Student: A target arginine sits on a helix, between two aspartates of the starting nanobody. The target is a DUF4426 domain-containing protein from Cytophagales.

Target sequence: MQIARQFLLAVLGGKYDDAYRMLAPEVKVSVSPVRFRAAAEPIYRQGQQRGAGIDLYRLGLRIGENDQVRWFYAFTFKSDSLVKAPQQLDVSFRDSAATGVLEFRMVPPAAESSPGSPR

Starting nanobody: QVQLVESGGGLVQAGDSLRLACAASGITLSTYDVGWFRQAPGKEREYIARIFDNGNSTYYADSVKGRYTISRDNAKNTAYLQMNSLKPEDTANYYCAATQIVSKYPRRDLYEYWGQGTQVTVSS

How do they meet?

Tutor: Every structure and binding effect here is a computational prediction, not a measurement. Numbering is sequential along each chain, not an antibody scheme. That arginine, Arg35, forms salt bridges with binder Asp33 and Asp53. The binder's CDR2 loop lies against target Val29 to Ser32, while CDR3 pairs with the target strand from Leu102 to Arg105. Each trial mutates the best design so far, the parent sequence.

Student: What comes of phenylalanine 52 to histidine and serine 57 to histidine in CDR2, with leucine 110 to phenylalanine in CDR3?

Tutor: They are predicted to weaken binding greatly. Phe52 packs against target Ser30 and Val31, Ser57 hydrogen-bonds to Ser30, and Leu110 only grazes the target. Histidines may fit this patch poorly, but the variant has no reliable placement to inspect.

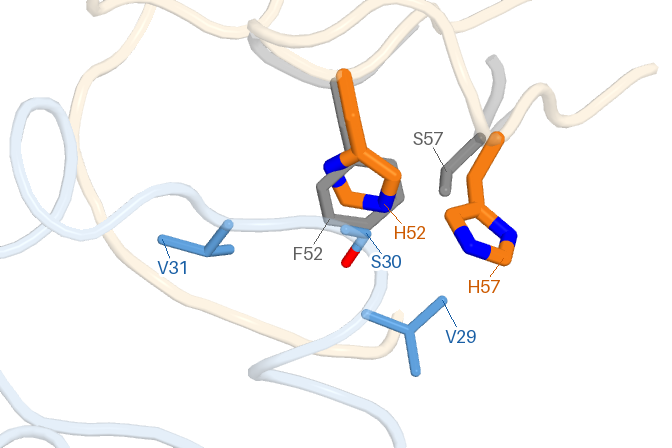
Phenylalanine 52 to histidine and serine 57 to histidine by target Ser30 and Val31, with old side chains gray, new ones orange and target residues blue. Only one of the repeated predictions is pictured each time, with dashes for its possible hydrogen bonds; the discussion ignores those that don't recur across predictions.

Student: And aspartate 53 to isoleucine, serine 103 to aspartate and tyrosine 105 to phenylalanine?

Tutor: That set is computed to be strongly unfavorable, and its pose is uncertain. Isoleucine cannot replace Asp53's salt bridge to target Arg35. Aspartate puts a negative charge where Ser103 hydrogen-bonds to target Glu103, and phenylalanine lacks the hydroxyl of Tyr105, which bonds to target Val69's backbone.

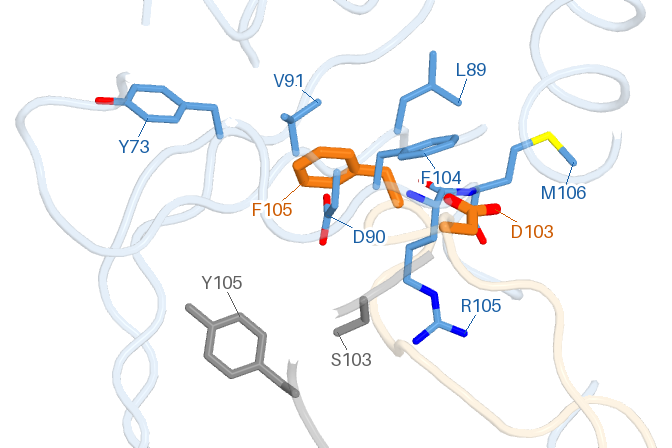
Tyrosine 105 to phenylalanine and serine 103 to aspartate, overlaid on the parent pose, with target Phe104 and Arg105.

Student: What about serine 103 to lysine and tyrosine 105 to leucine, both in CDR3?

Tutor: The pair is predicted to be highly deleterious, with no dependable pose. Lysine complements target Glu103 in charge but may be too long. Leucine also removes the ring lying against target Gln68, Arg70 and Leu102.

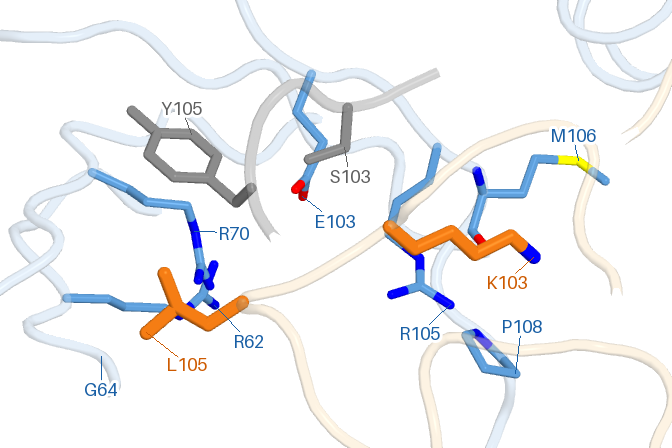
Tyrosine 105 to leucine and serine 103 to lysine, overlaid on the parent pose, with target Arg70 and Glu103.

Student: Suppose we take aspartate 33 to arginine in CDR1, serine 57 to leucine and serine 103 to threonine?

Tutor: Predicted binding weakens sharply, and the model cannot settle on a complex. Arg33 would face target Arg35 with a like charge, and the hydrogen bonds of both serines are at risk.

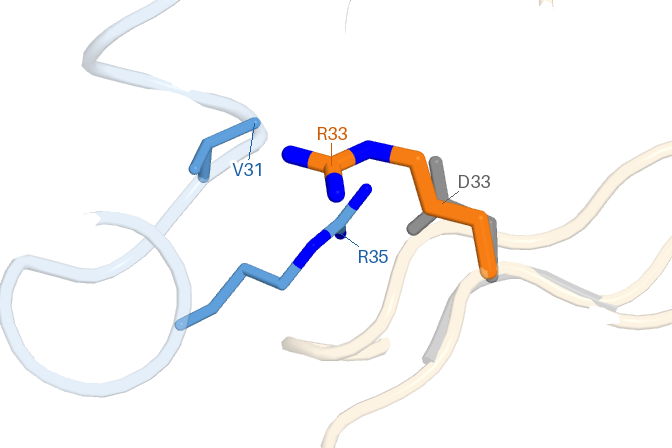
Aspartate 33 to arginine, overlaid on the parent pose, with target Val31 and Arg35.

Student: How about threonine 99 to serine, lysine 104 to glutamate and tyrosine 105 to methionine, all in CDR3?

Tutor: They are computed to be unfavorable. Position 99 stays peripheral, and Glu104 gains a salt bridge with target Arg70. Met105, however, loses tyrosine's contacts with target Val69 and Leu102 and reaches toward Arg62 and Gly64. Losing the ring may outweigh the new charge pair.

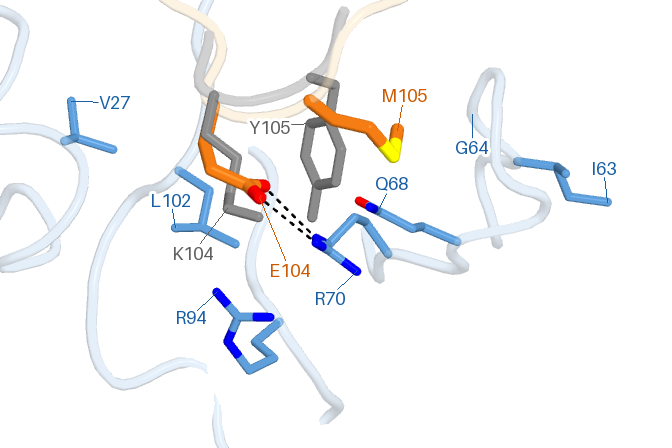
Tyrosine 105 to methionine and lysine 104 to glutamate, with target Gln68, Arg70 and Leu102.

Student: What of serine 57 to arginine, lysine 104 to methionine and aspartate 109 to glutamate?

Tutor: These are predicted to strengthen binding, and all three enter the parent sequence. Met104 keeps the backbone hydrogen bond with target Leu102 and adds packing against Glu26 and Val27, plausibly because an uncharged chain suits the valine and leucine. Arg57 trades its hydrogen bond to target Ser30 for packing on Val29. Glu109 retains the salt bridge to target Arg105, which binder Leu110 now also lies against. No one mutation can claim the gain.

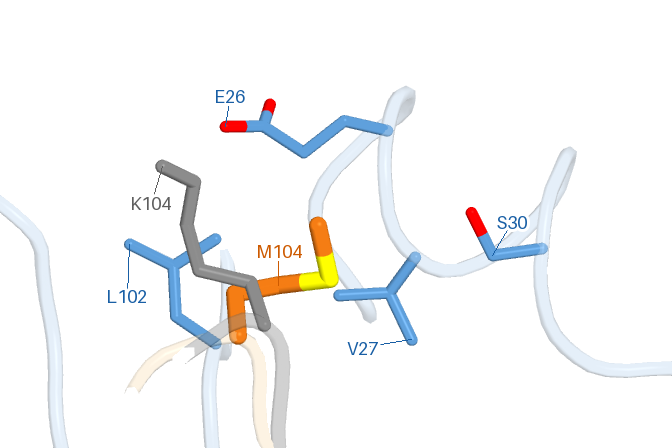
Lysine 104 to methionine, with target Glu26, Val27 and Leu102.

Student: And arginine 50 to isoleucine, arginine 57 to methionine and arginine 107 to leucine?

Tutor: The combination is predicted to be severely deleterious, with no credible pose. It removes like charges near target Arg35, Arg70 and Arg105, but also Arg107's salt bridge to target Glu103, which may matter more.

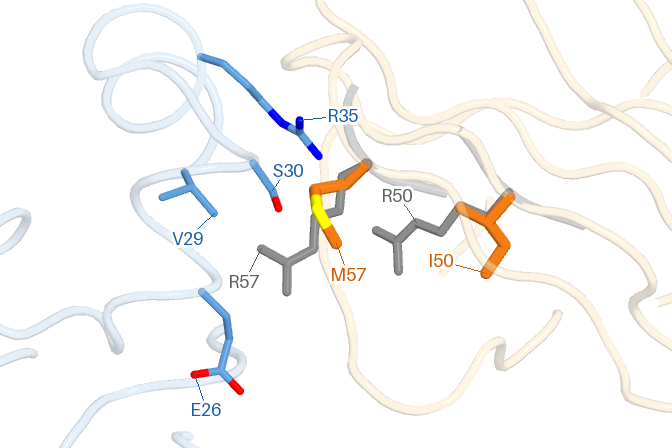
Arginine 57 to methionine and arginine 50 to isoleucine, overlaid on the parent pose, with target Val29, Ser30 and Arg35.

Student: What do phenylalanine 52 to leucine and glutamine 100 to leucine do?

Tutor: They are computed to be favorable, and both are carried forward. Leu100 keeps the backbone hydrogen bond to target Arg35 and packs on Ala38, a natural partner for a nonpolar side chain. Leu52 still touches target Ser30, while binder Asp53 and Asn54 gain hydrogen bonds to the backbone of Ser32 and Ser30. CDR2 may be seated better, although binder Asp33 loses its salt bridge.

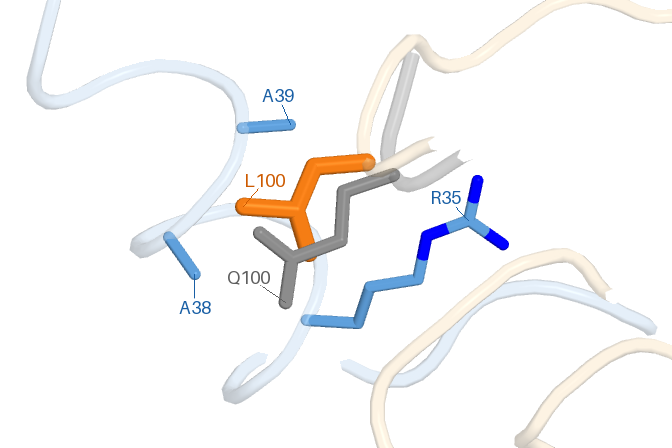
Glutamine 100 to leucine, with target Arg35, Ala38 and Ala39.

Student: Then asparagine 54 to histidine with threonine 99 to tyrosine?

Tutor: They are predicted to weaken binding substantially, leaving the pose unresolved. Asn54 bonds to the backbone of target Lys28 and Ser30, which histidine might disturb. Thr99 hardly reaches target Arg35, and a tyrosine there might crowd the base of CDR3.

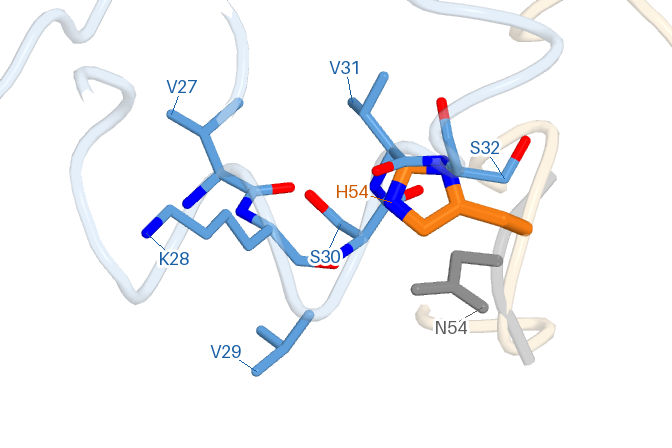
Asparagine 54 to histidine, overlaid on the parent pose, with target Lys28 through Ser32.

Student: What about leucine 52 to proline, asparagine 54 to tyrosine and tyrosine 105 to phenylalanine?

Tutor: This trio is predicted to be beneficial and joins the parent sequence. Pro52 stays against target Ser30 and may stiffen CDR2. Tyr54 gives up the Lys28 bond and Val29 contact but still covers Ser30 to Ser32. Phe105 loses tyrosine's hydrogen bond, by now to target Phe93, and its Gln68 contact. It packs against Ser92, Phe93, Arg94 and Glu103, besides Arg70 and Leu102, perhaps fitting better without the hydroxyl. The same mutation belongs to an unfavorable set earlier, so context matters.

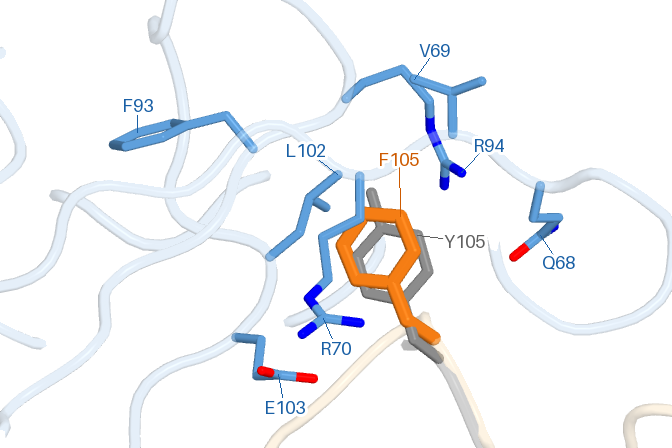
Tyrosine 105 to phenylalanine, with target Arg70, Phe93, Arg94 and Leu102.

Student: And aspartate 33 to phenylalanine, serine 103 to tyrosine and proline 106 to aspartate?

Tutor: They are computed to be very unfavorable, with no trustworthy placement. Asp33 and Pro106 make little target contact at this stage, though proline may shape CDR3. Tyrosine may be too bulky where Ser103 meets target Glu103.

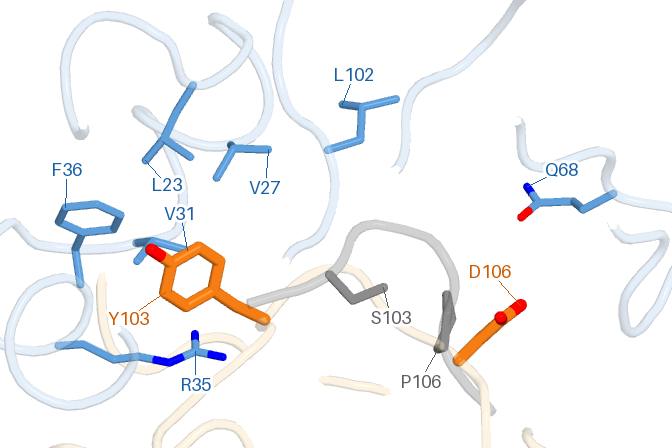
Serine 103 to tyrosine and proline 106 to aspartate, overlaid on the parent pose, with target Val31, Gln68 and Leu102.

Student: How do tyrosine 54 to arginine and leucine 110 to phenylalanine fare?

Tutor: Predicted binding weakens considerably. Arg54 adds hydrogen bonds to target Tyr20 and the Lys28 backbone, and Phe110 reaches Glu103 as well as Arg105. Binder Arg57 loses target Ser30 and Phe105 loses Ser92, but the contacts do not explain so large a drop.

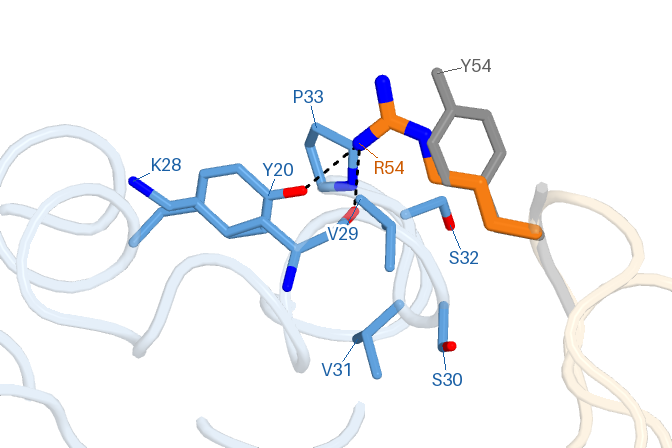
Tyrosine 54 to arginine, with target Tyr20 and Lys28 through Ser32.

Student: What of proline 52 to arginine, glycine 55 to methionine and serine 103 to phenylalanine?

Tutor: The set is predicted to be strongly deleterious, and its pose is unreliable. Replacing proline and glycine could reshape CDR2 beside target Val29 and Ser30, and phenylalanine cannot make serine's hydrogen bond to target Glu103.

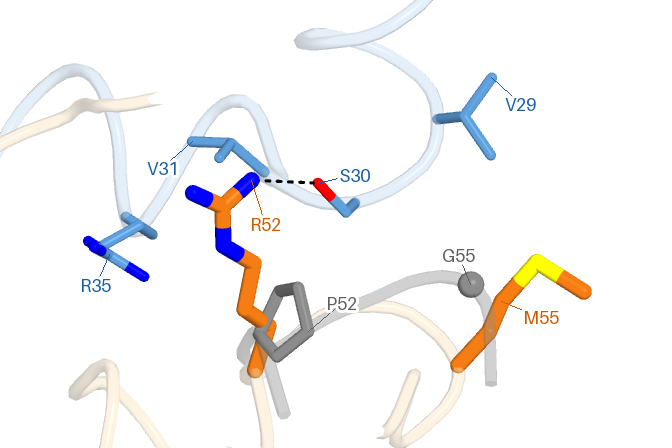
Proline 52 to arginine and glycine 55 to methionine, with target Val29, Ser30 and Val31.

Student: Suppose tyrosine 54 to asparagine, arginine 107 to threonine and glutamate 109 to aspartate?

Tutor: They are predicted to weaken binding markedly. Asn54 bonds to target Val29's backbone but loses Val31, Ser32 and the backbone pairing with Ser30. Thr107 touches target Glu65 and forfeits the Glu103 salt bridge. Asp109 keeps its bridge to target Arg105, so the other two seem likelier causes.

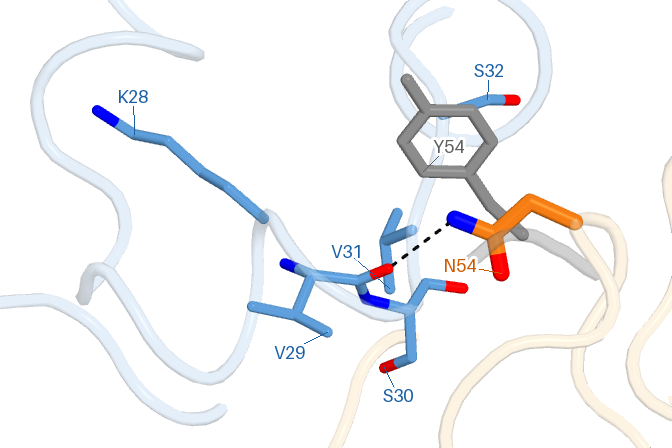
Tyrosine 54 to asparagine, with target Val29 through Ser32.

Student: And tyrosine 54 to asparagine with arginine 57 to isoleucine and arginine 107 to serine?

Tutor: This too is computed to be highly unfavorable. Asn54 again covers less, Ile57 keeps target Val29 but loses Ser30, and Ser107 touches Glu65 instead of pairing with Glu103. The repeated losses implicate positions 54 and 107 without separating them.

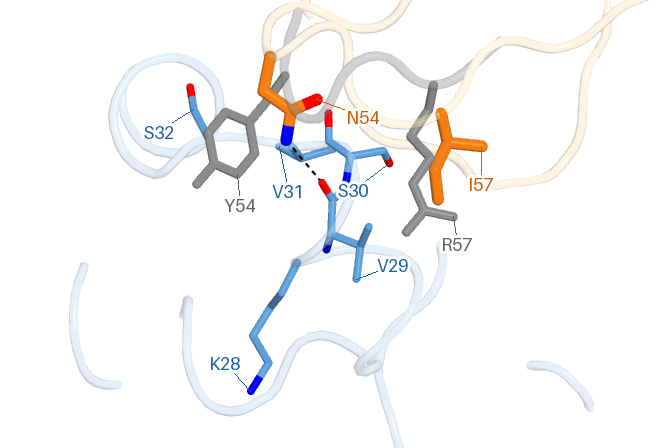
Tyrosine 54 to asparagine and arginine 57 to isoleucine, with target Val29 through Ser32.

Student: What about arginine 57 to threonine, threonine 99 to isoleucine and leucine 100 to valine?

Tutor: They are predicted to be very deleterious, with no convincing complex. The shorter side chains at 57 and 100 might fall short of target Val29 and Ala38, while position 99 has little contact to lose.

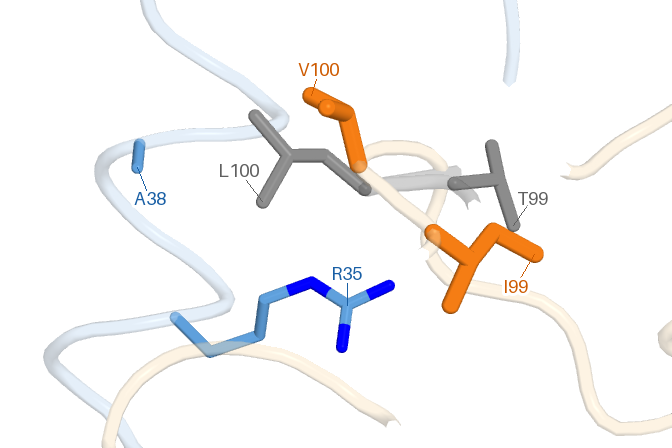
Leucine 100 to valine and threonine 99 to isoleucine, overlaid on the parent pose, with target Arg35 and Ala38.

Student: And arginine 57 to valine with isoleucine 101 to tryptophan?

Tutor: The pair is predicted to weaken binding greatly. Trp101 keeps the backbone bond to target Arg35 and adds packing on Arg105 and Met106, but Val57 loses Ser30 and only brushes Val29. Lost reach or added bulk could be responsible.

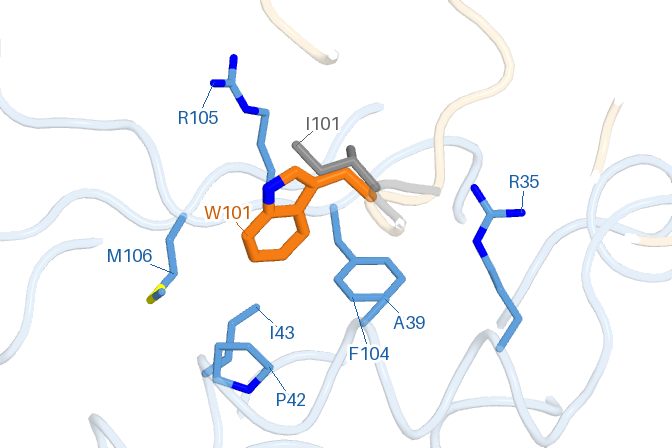
Isoleucine 101 to tryptophan, with target Arg35, Arg105 and Met106.

Student: Which design is best overall?

Tutor: The one carrying Pro52, Tyr54, Arg57, Leu100, Met104, Phe105 and Glu109. It is predicted to bind far more strongly than the start, with a confidently modelled interface.

Final nanobody: QVQLVESGGGLVQAGDSLRLACAASGITLSTYDVGWFRQAPGKEREYIARIPDYGNRTYYADSVKGRYTISRDNAKNTAYLQMNSLKPEDTANYYCAATLIVSMFPRRELYEYWGQGTQVTVSS

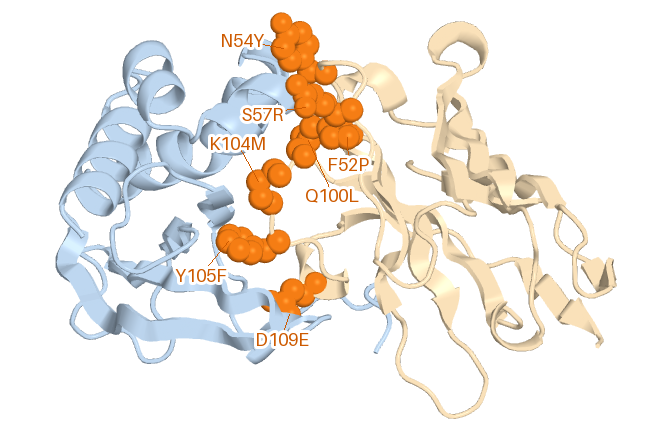
The final complex, with the target pale blue, the binder pale orange and side chains that differ from the start as orange spheres.

Student: So what does this target want from a binder?

Tutor: The predictions favor CDR3 backbone pairing, from binder Val102 and Met104 to target Phe104 and Leu102, surrounded by nonpolar packing: leucine at 100, methionine at 104 and an aromatic ring at 105. They favor three salt bridges, from binder Asp53, Arg107 and Glu109 to target Arg35, Glu103 and Arg105. Along target Val29 to Ser32, they favor proline at 52, tyrosine at 54 and arginine's long side chain at 57.

They argue against replacing the small, hydrogen-bonding Ser103, shortening Arg57 or removing those salt bridges, and extra contacts from bulkier residues are no guarantee of gain. Since every trial combines mutations, each of these preferences remains an inference.